# Engineering an antibody Fv against a desulfoferrodoxin SORL domain

The target was the superoxide reductase-like (SORL) domain of desulfoferrodoxin from Clostridia.

Target sequence: MLPSLSALFGVPIEKLLAGNLPTSFLEGNMKKSKYFICPHCGNLTLTTGDASITCCGRSLEPMTAKKAEESEKFHVEVIENDWFLTTDHPMEKENYISFVAFATGDKVQLYKQYPEWDLQLRIPKRGHGTLFWYSTTKGFFYQYL

Starting Fv, numbered sequentially along each chain: VH: QVQLVQSGAEVKKPGSSVKVSCKASGGTISYTLVSWVRQAPGQGLEWMGWIRPITGSTNYAQKFQGRVIITADESSNTAYMELNSLKSEDTAVYYCAKKDYDLNEERGRPKNHQGEIWGQGTMVTVSS VL: DIVLTQTPLSLPVSLGDQASISCRSSQSLVNSWGNNNLHWYLQKPGQSPKLLIYKVSNRASGVPDRFSGSGSGTDFTLKISRVEAEDLGVYFCSQTDYYGRVTFGAGTKLELK

All structures and binding effects described here, however plausible, were computed rather than measured.

## Round 1

Heavy-chain p.Asn104Ser + p.Arg109Lys + p.Asn112Ser + light-chain p.Asn31Gln were predicted to disfavor binding relative to the starting design, which remained the template for further swaps.

In CDR-H3, Ser112 kept the backbone hydrogen bond to target Glu116 but lost contact with target Trp117, which Ser104 still touched. Heavy-chain Lys109 gained a hydrogen bond to target Gln113, while Gln31 in CDR-L1, like the asparagine, only grazed target Asp88. No single swap could be blamed.

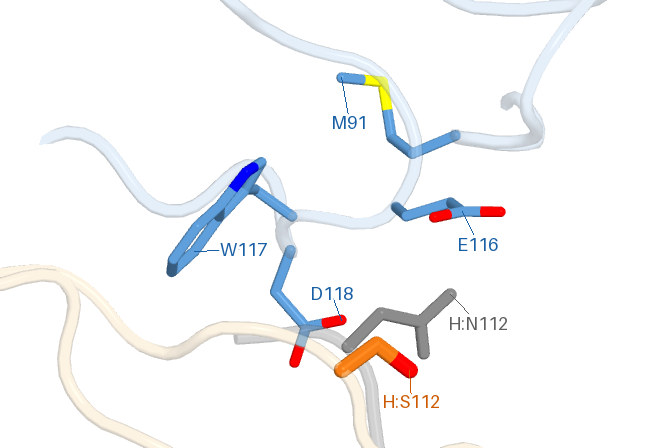
Heavy-chain p.Asn112Ser is shown with the old side chain gray, the new one orange, and target Met91, Glu116, Trp117 and Asp118 blue. The close-ups each come from a single predicted structure, whose polar contacts are dashed; a bond that most other predictions lack is treated as absent in the text.

## Round 2

Swapping in heavy-chain p.Lys111Trp left the Fv a weaker predicted binder, and the template stood.

The CDR-H3 lysine had rested against target Trp117. Tryptophan kept that contact and also reached target Glu116, but heavy-chain Asn112 lost its own packing there. The bulky ring may have competed with its neighbor for the same surface.

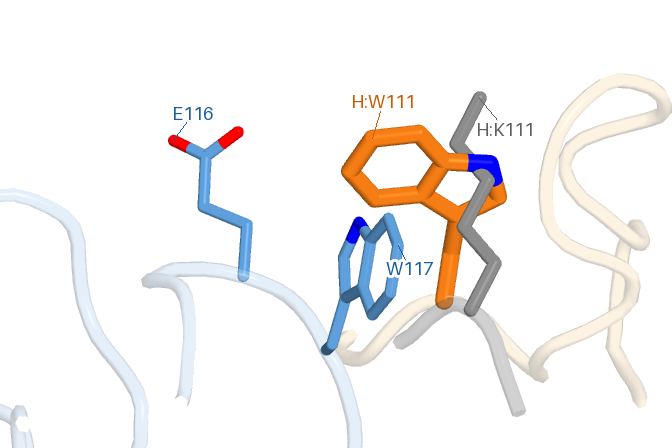
Heavy-chain p.Lys111Trp is shown beside target Glu116 and Trp117.

## Round 3

When light-chain p.Asn31His was introduced, the computed verdict was impaired binding, and the swap was dropped.

Histidine pressed against target Asp88, which the asparagine had only brushed. Although light-chain Ser32 and Tyr98 gained contacts, light-chain Trp33 lost touch with target Pro90. A larger side chain here may have unsettled the nearby tryptophan.

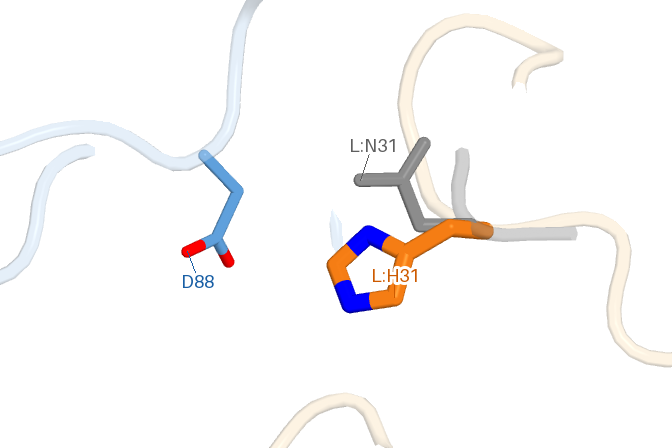
Light-chain p.Asn31His is shown beside target Asp88.

## Round 4

Heavy-chain p.Asn112Lys, within CDR-H3, was predicted to favor binding, and the variant became the template.

Lysine gave up contact with target Trp117, kept the backbone pairing with target Glu116, and added a hydrogen bond to the backbone of target Met91. Heavy-chain Tyr31 also engaged target Phe84 and Arg122. Lysine's longer reach and this rearrangement apparently outweighed the losses: heavy-chain Ile54 and Thr55 left target Phe84, and heavy-chain Pro110 lost its backbone bond to target Asp118.

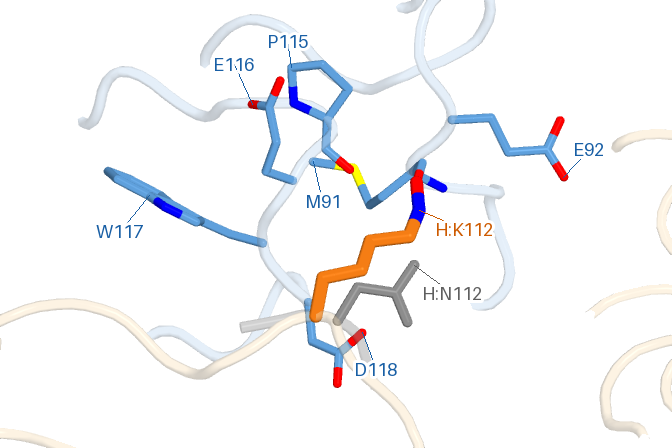
Heavy-chain p.Asn112Lys is shown among target residues including Met91, Glu116 and Trp117.

## Round 5

Swapping in heavy-chain p.Pro110Leu left predicted binding about equally good, so the template kept proline.

Where this CDR-H3 proline had skimmed target Trp117, leucine lay against target Gln120 and formed a backbone hydrogen bond with target Asp118. Other heavy-chain residues gained packing, although Tyr31 lost its packing against target Arg122. The added contacts brought no clear benefit.

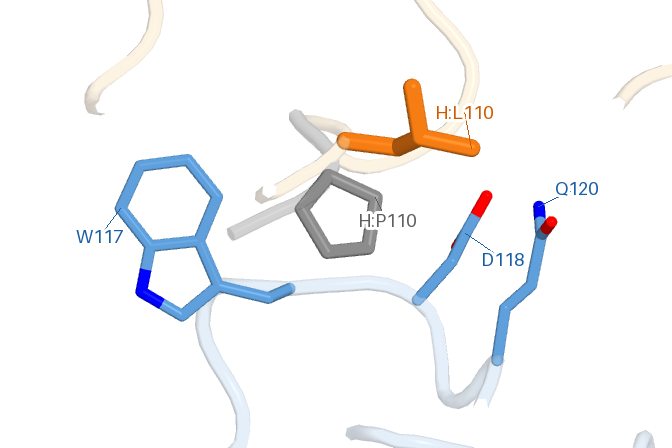
Heavy-chain p.Pro110Leu is shown with target Trp117, Asp118 and Gln120.

## Round 6

With heavy-chain p.Lys99Asn introduced, the computed verdict was improved binding, and the swap joined the template.

The CDR-H3 lysine had formed a salt bridge with target Asp118, whereas asparagine made no persistent target contact. Instead, the backbone of heavy-chain His113 bonded to that aspartate, and heavy-chain Pro110 settled against target Trp117. Salt bridges must repay the cost of stripping water from their charges, and the loop may have fitted better without this one.

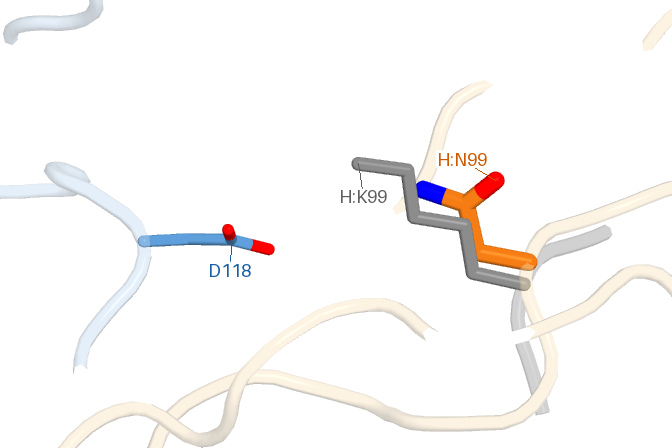
Heavy-chain p.Lys99Asn is shown with target Asp118.

## Round 7

Heavy-chain p.Tyr31Phe + p.Arg52Asn + p.Leu103Asn + light-chain p.Tyr98Leu were predicted to disfavor binding strongly and were discarded.

In the template, Tyr31 of CDR-H1 hydrogen-bonded to target Arg122, Arg52 of CDR-H2 formed a salt bridge with target Glu77, and Tyr98 of CDR-L3 bonded to the backbone of target Glu70. Leu103 of CDR-H3 scarcely met the target. The variant could not be placed reliably, so its contacts were unknown. Removing several polar anchors together was a plausible cause.

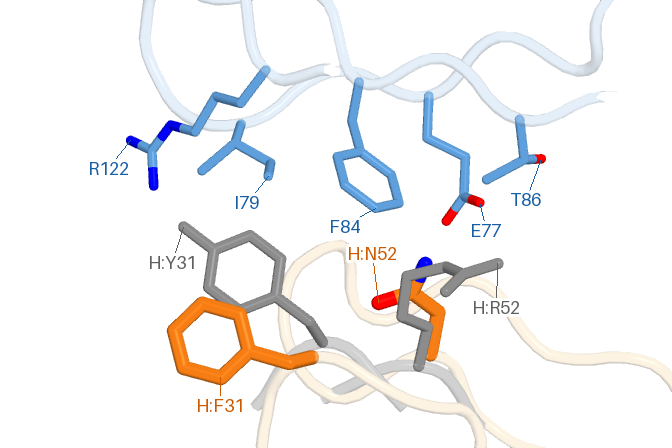
Heavy-chain p.Tyr31Phe + p.Arg52Asn are laid onto the template's pose near target Glu77, Phe84 and Arg122.

## Round 8

Swapping in heavy-chain p.Thr55Asn left a much weaker predicted binder, and threonine stayed.

This CDR-H2 threonine had hydrogen-bonded to target Glu77 while nestling against it and target Ile79. Asparagine kept the bond and added another to the backbone of target Val78, but lost the packing. Heavy-chain Tyr31 also moved from target Phe84 and Arg122 to Ile79. Threonine's compact, branched shape seemed to matter more than extra hydrogen bonding.

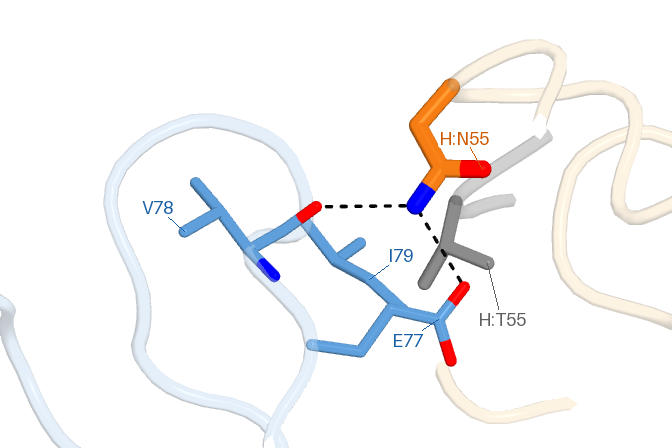
Heavy-chain p.Thr55Asn is shown with target Glu77, Val78 and Ile79.

## Round 9

When light-chain p.Ser32Ala + p.Asn35Ser + p.Asn36Thr + p.Tyr98His were introduced, the predicted verdict was improvement, and all four entered the template.

In CDR-L3, His98 preserved the tyrosine's contacts and added hydrogen bonds with target Ser71, His75 and Asp88. In CDR-L1, Ala32 still touched target Ser71 but no longer bonded to it, Ser35 stayed against target Pro90, and position 36 remained out of steady contact. Histidine, able to donate and accept hydrogen bonds, plausibly suited this polar patch, but its contribution was not isolated.

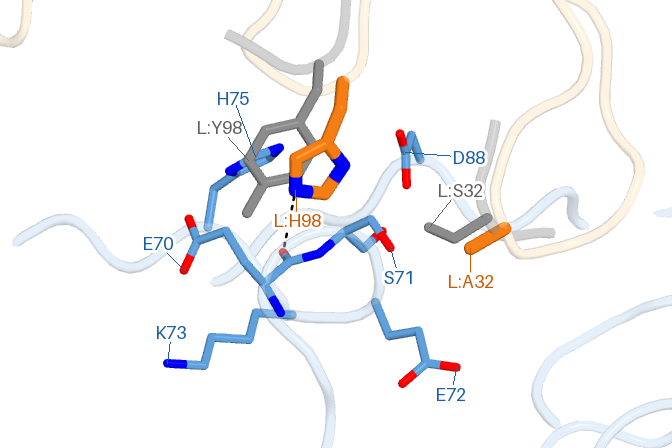
Light-chain p.Tyr98His + p.Ser32Ala are shown among target residues including Glu70, Ser71, His75 and Asp88.

## Round 10

Heavy-chain p.Thr55Trp, within CDR-H2, was predicted to disfavor binding strongly, leaving the template unchanged.

Tryptophan abandoned target Glu77 and Ile79 for Gln120 and Arg122, while still touching Phe84. The Fv shifted on the target, and heavy-chain Tyr31 lost its bond to target Arg122. The ring was probably too large for the niche threonine had occupied.

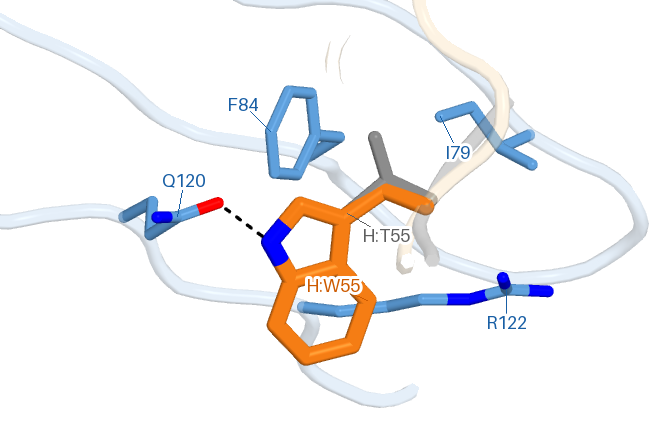
Heavy-chain p.Thr55Trp is shown with target Ile79, Phe84, Gln120 and Arg122, with the old binder laid onto the new pose.

## Round 11

Swapping in light-chain p.Asn31Gln alone left a much weaker predicted binder, and the swap was rejected.

In this template, the CDR-L1 asparagine hydrogen-bonded to the backbone of target Asp88. Glutamine, one methylene longer, made only glancing contact. Light-chain Trp33 and Ser35 both came away from target Pro90, and the tryptophan lost its backbone bond to target Asn95. Asparagine thus appeared to position the surrounding loop.

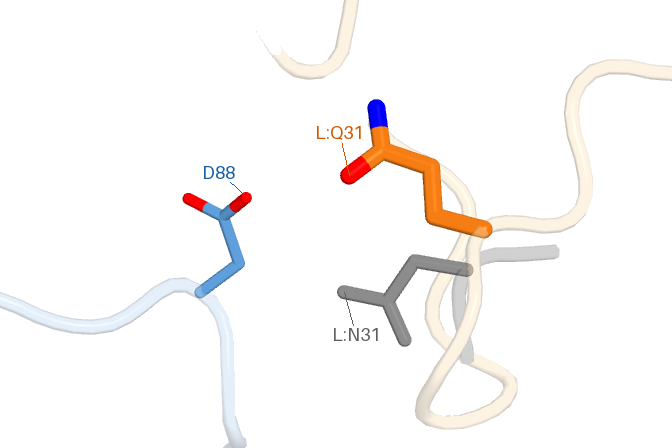
Light-chain p.Asn31Gln is shown beside target Asp88.

## Round 12

With light-chain p.Trp33Asn introduced, the computed verdict was severe impairment, and the template stood.

The CDR-L1 tryptophan had lain among target Glu72, Asp88, His89, Pro90, Trp133, Lys138 and Phe141. No dependable binding arrangement emerged for the variant. A small polar amide presumably could not replace a broad ring in this partly aromatic site.

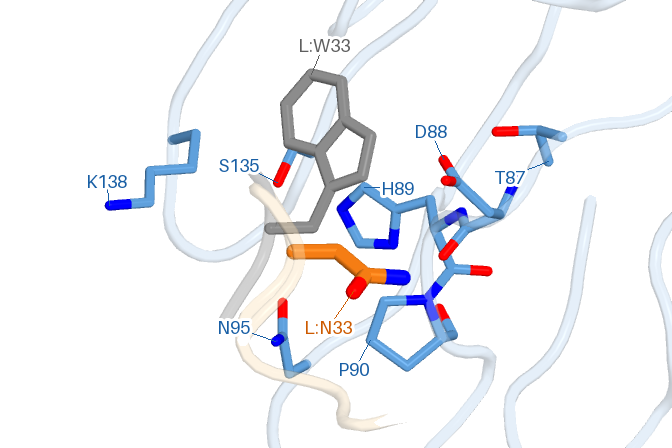
Light-chain p.Trp33Asn is laid onto the template's pose near target Asp88, His89, Pro90, Asn95 and Lys138.

## Round 13

Heavy-chain p.Tyr31Ser + p.Thr55Val + light-chain p.Ala32Tyr + p.Tyr99Phe were predicted to disfavor binding strongly, and none was retained.

Heavy-chain Ser31 lost the tyrosine's hold on target Phe84 and Arg122. Heavy-chain Val55 lacked the hydroxyl that had bonded to target Glu77 and also left target Ile79. Light-chain Phe99 no longer engaged target Glu70, while light-chain Tyr32, like alanine, touched target Ser71. The lost hydrogen bonds probably contributed, though their effects could not be separated.

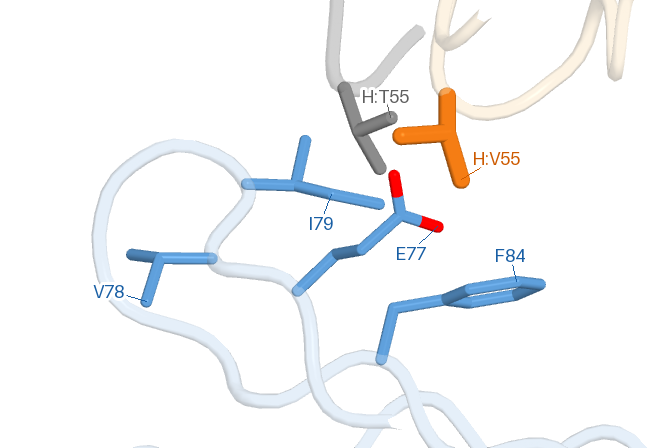
Heavy-chain p.Thr55Val is shown with target Glu77, Val78, Ile79 and Phe84.

## Round 14

Swapping in light-chain p.Asn31Phe left the Fv a far weaker predicted binder, so asparagine stayed.

Phenylalanine forfeited the hydrogen bond to target Asp88 and found no lasting contact of its own. Light-chain Trp33 again lost target Pro90 and Asn95. Histidine, glutamine and phenylalanine, each tried alone, had all loosened this tryptophan, suggesting that CDR-L1 accommodated larger residues poorly at position 31.

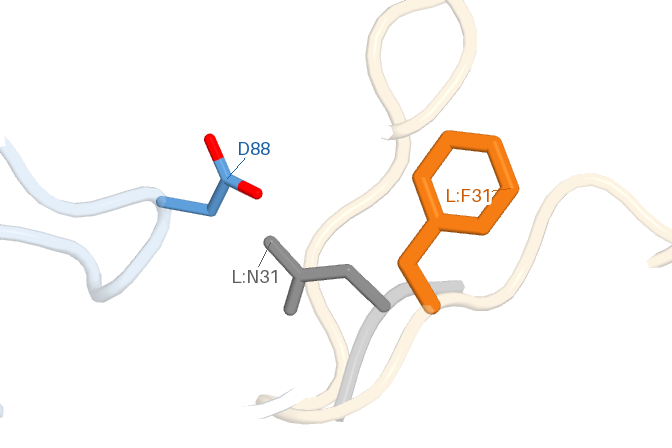
Light-chain p.Asn31Phe is shown beside target Asp88.

## The resulting design

The best design was the template from round 9, predicted to bind far better than the start and with a confidently modelled interface. It carried heavy-chain p.Lys99Asn + p.Asn112Lys and light-chain p.Ser32Ala + p.Asn35Ser + p.Asn36Thr + p.Tyr98His.

Final sequence: VH: QVQLVQSGAEVKKPGSSVKVSCKASGGTISYTLVSWVRQAPGQGLEWMGWIRPITGSTNYAQKFQGRVIITADESSNTAYMELNSLKSEDTAVYYCAKNDYDLNEERGRPKKHQGEIWGQGTMVTVSS VL: DIVLTQTPLSLPVSLGDQASISCRSSQSLVNAWGSTNLHWYLQKPGQSPKLLIYKVSNRASGVPDRFSGSGSGTDFTLKISRVEAEDLGVYFCSQTDHYGRVTFGAGTKLELK

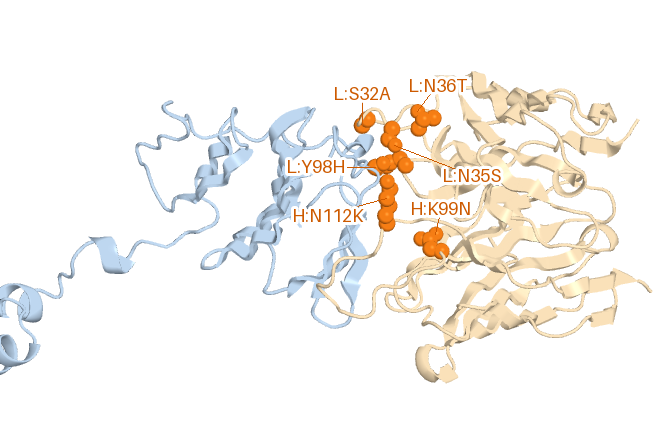
The final complex is shown with the target pale blue, the binder pale orange, and side chains that differ from the start as orange spheres.

## What this target wanted from a binder

On the light chain, the predictions favored a large aromatic residue, Trp33, against the target surface around Pro90, supported by the short amide of Asn31 bonding to target Asp88. Polar rings, light-chain His98 and Tyr99, engaged the patch around target Glu70, although neither position was varied alone.

On the heavy chain, they favored small, branched, hydroxyl-bearing Thr55 beside target Glu77 and Ile79. In CDR-H3 they preferred long Lys112 near target Glu116, Lys111 against target Trp117, and neutral asparagine over lysine at 99. Heavy-chain Tyr31 and Arg52 supplied partners for target Arg122 and Glu77, respectively, but were tested only in combined swaps.

The changes to avoid, by these predictions, were enlarging light-chain Asn31, shrinking light-chain Trp33, replacing heavy-chain Thr55, placing tryptophan at heavy-chain 111, and stripping several polar anchors at once. A new contact was no guarantee of better predicted binding, particularly when neighboring residues lost theirs.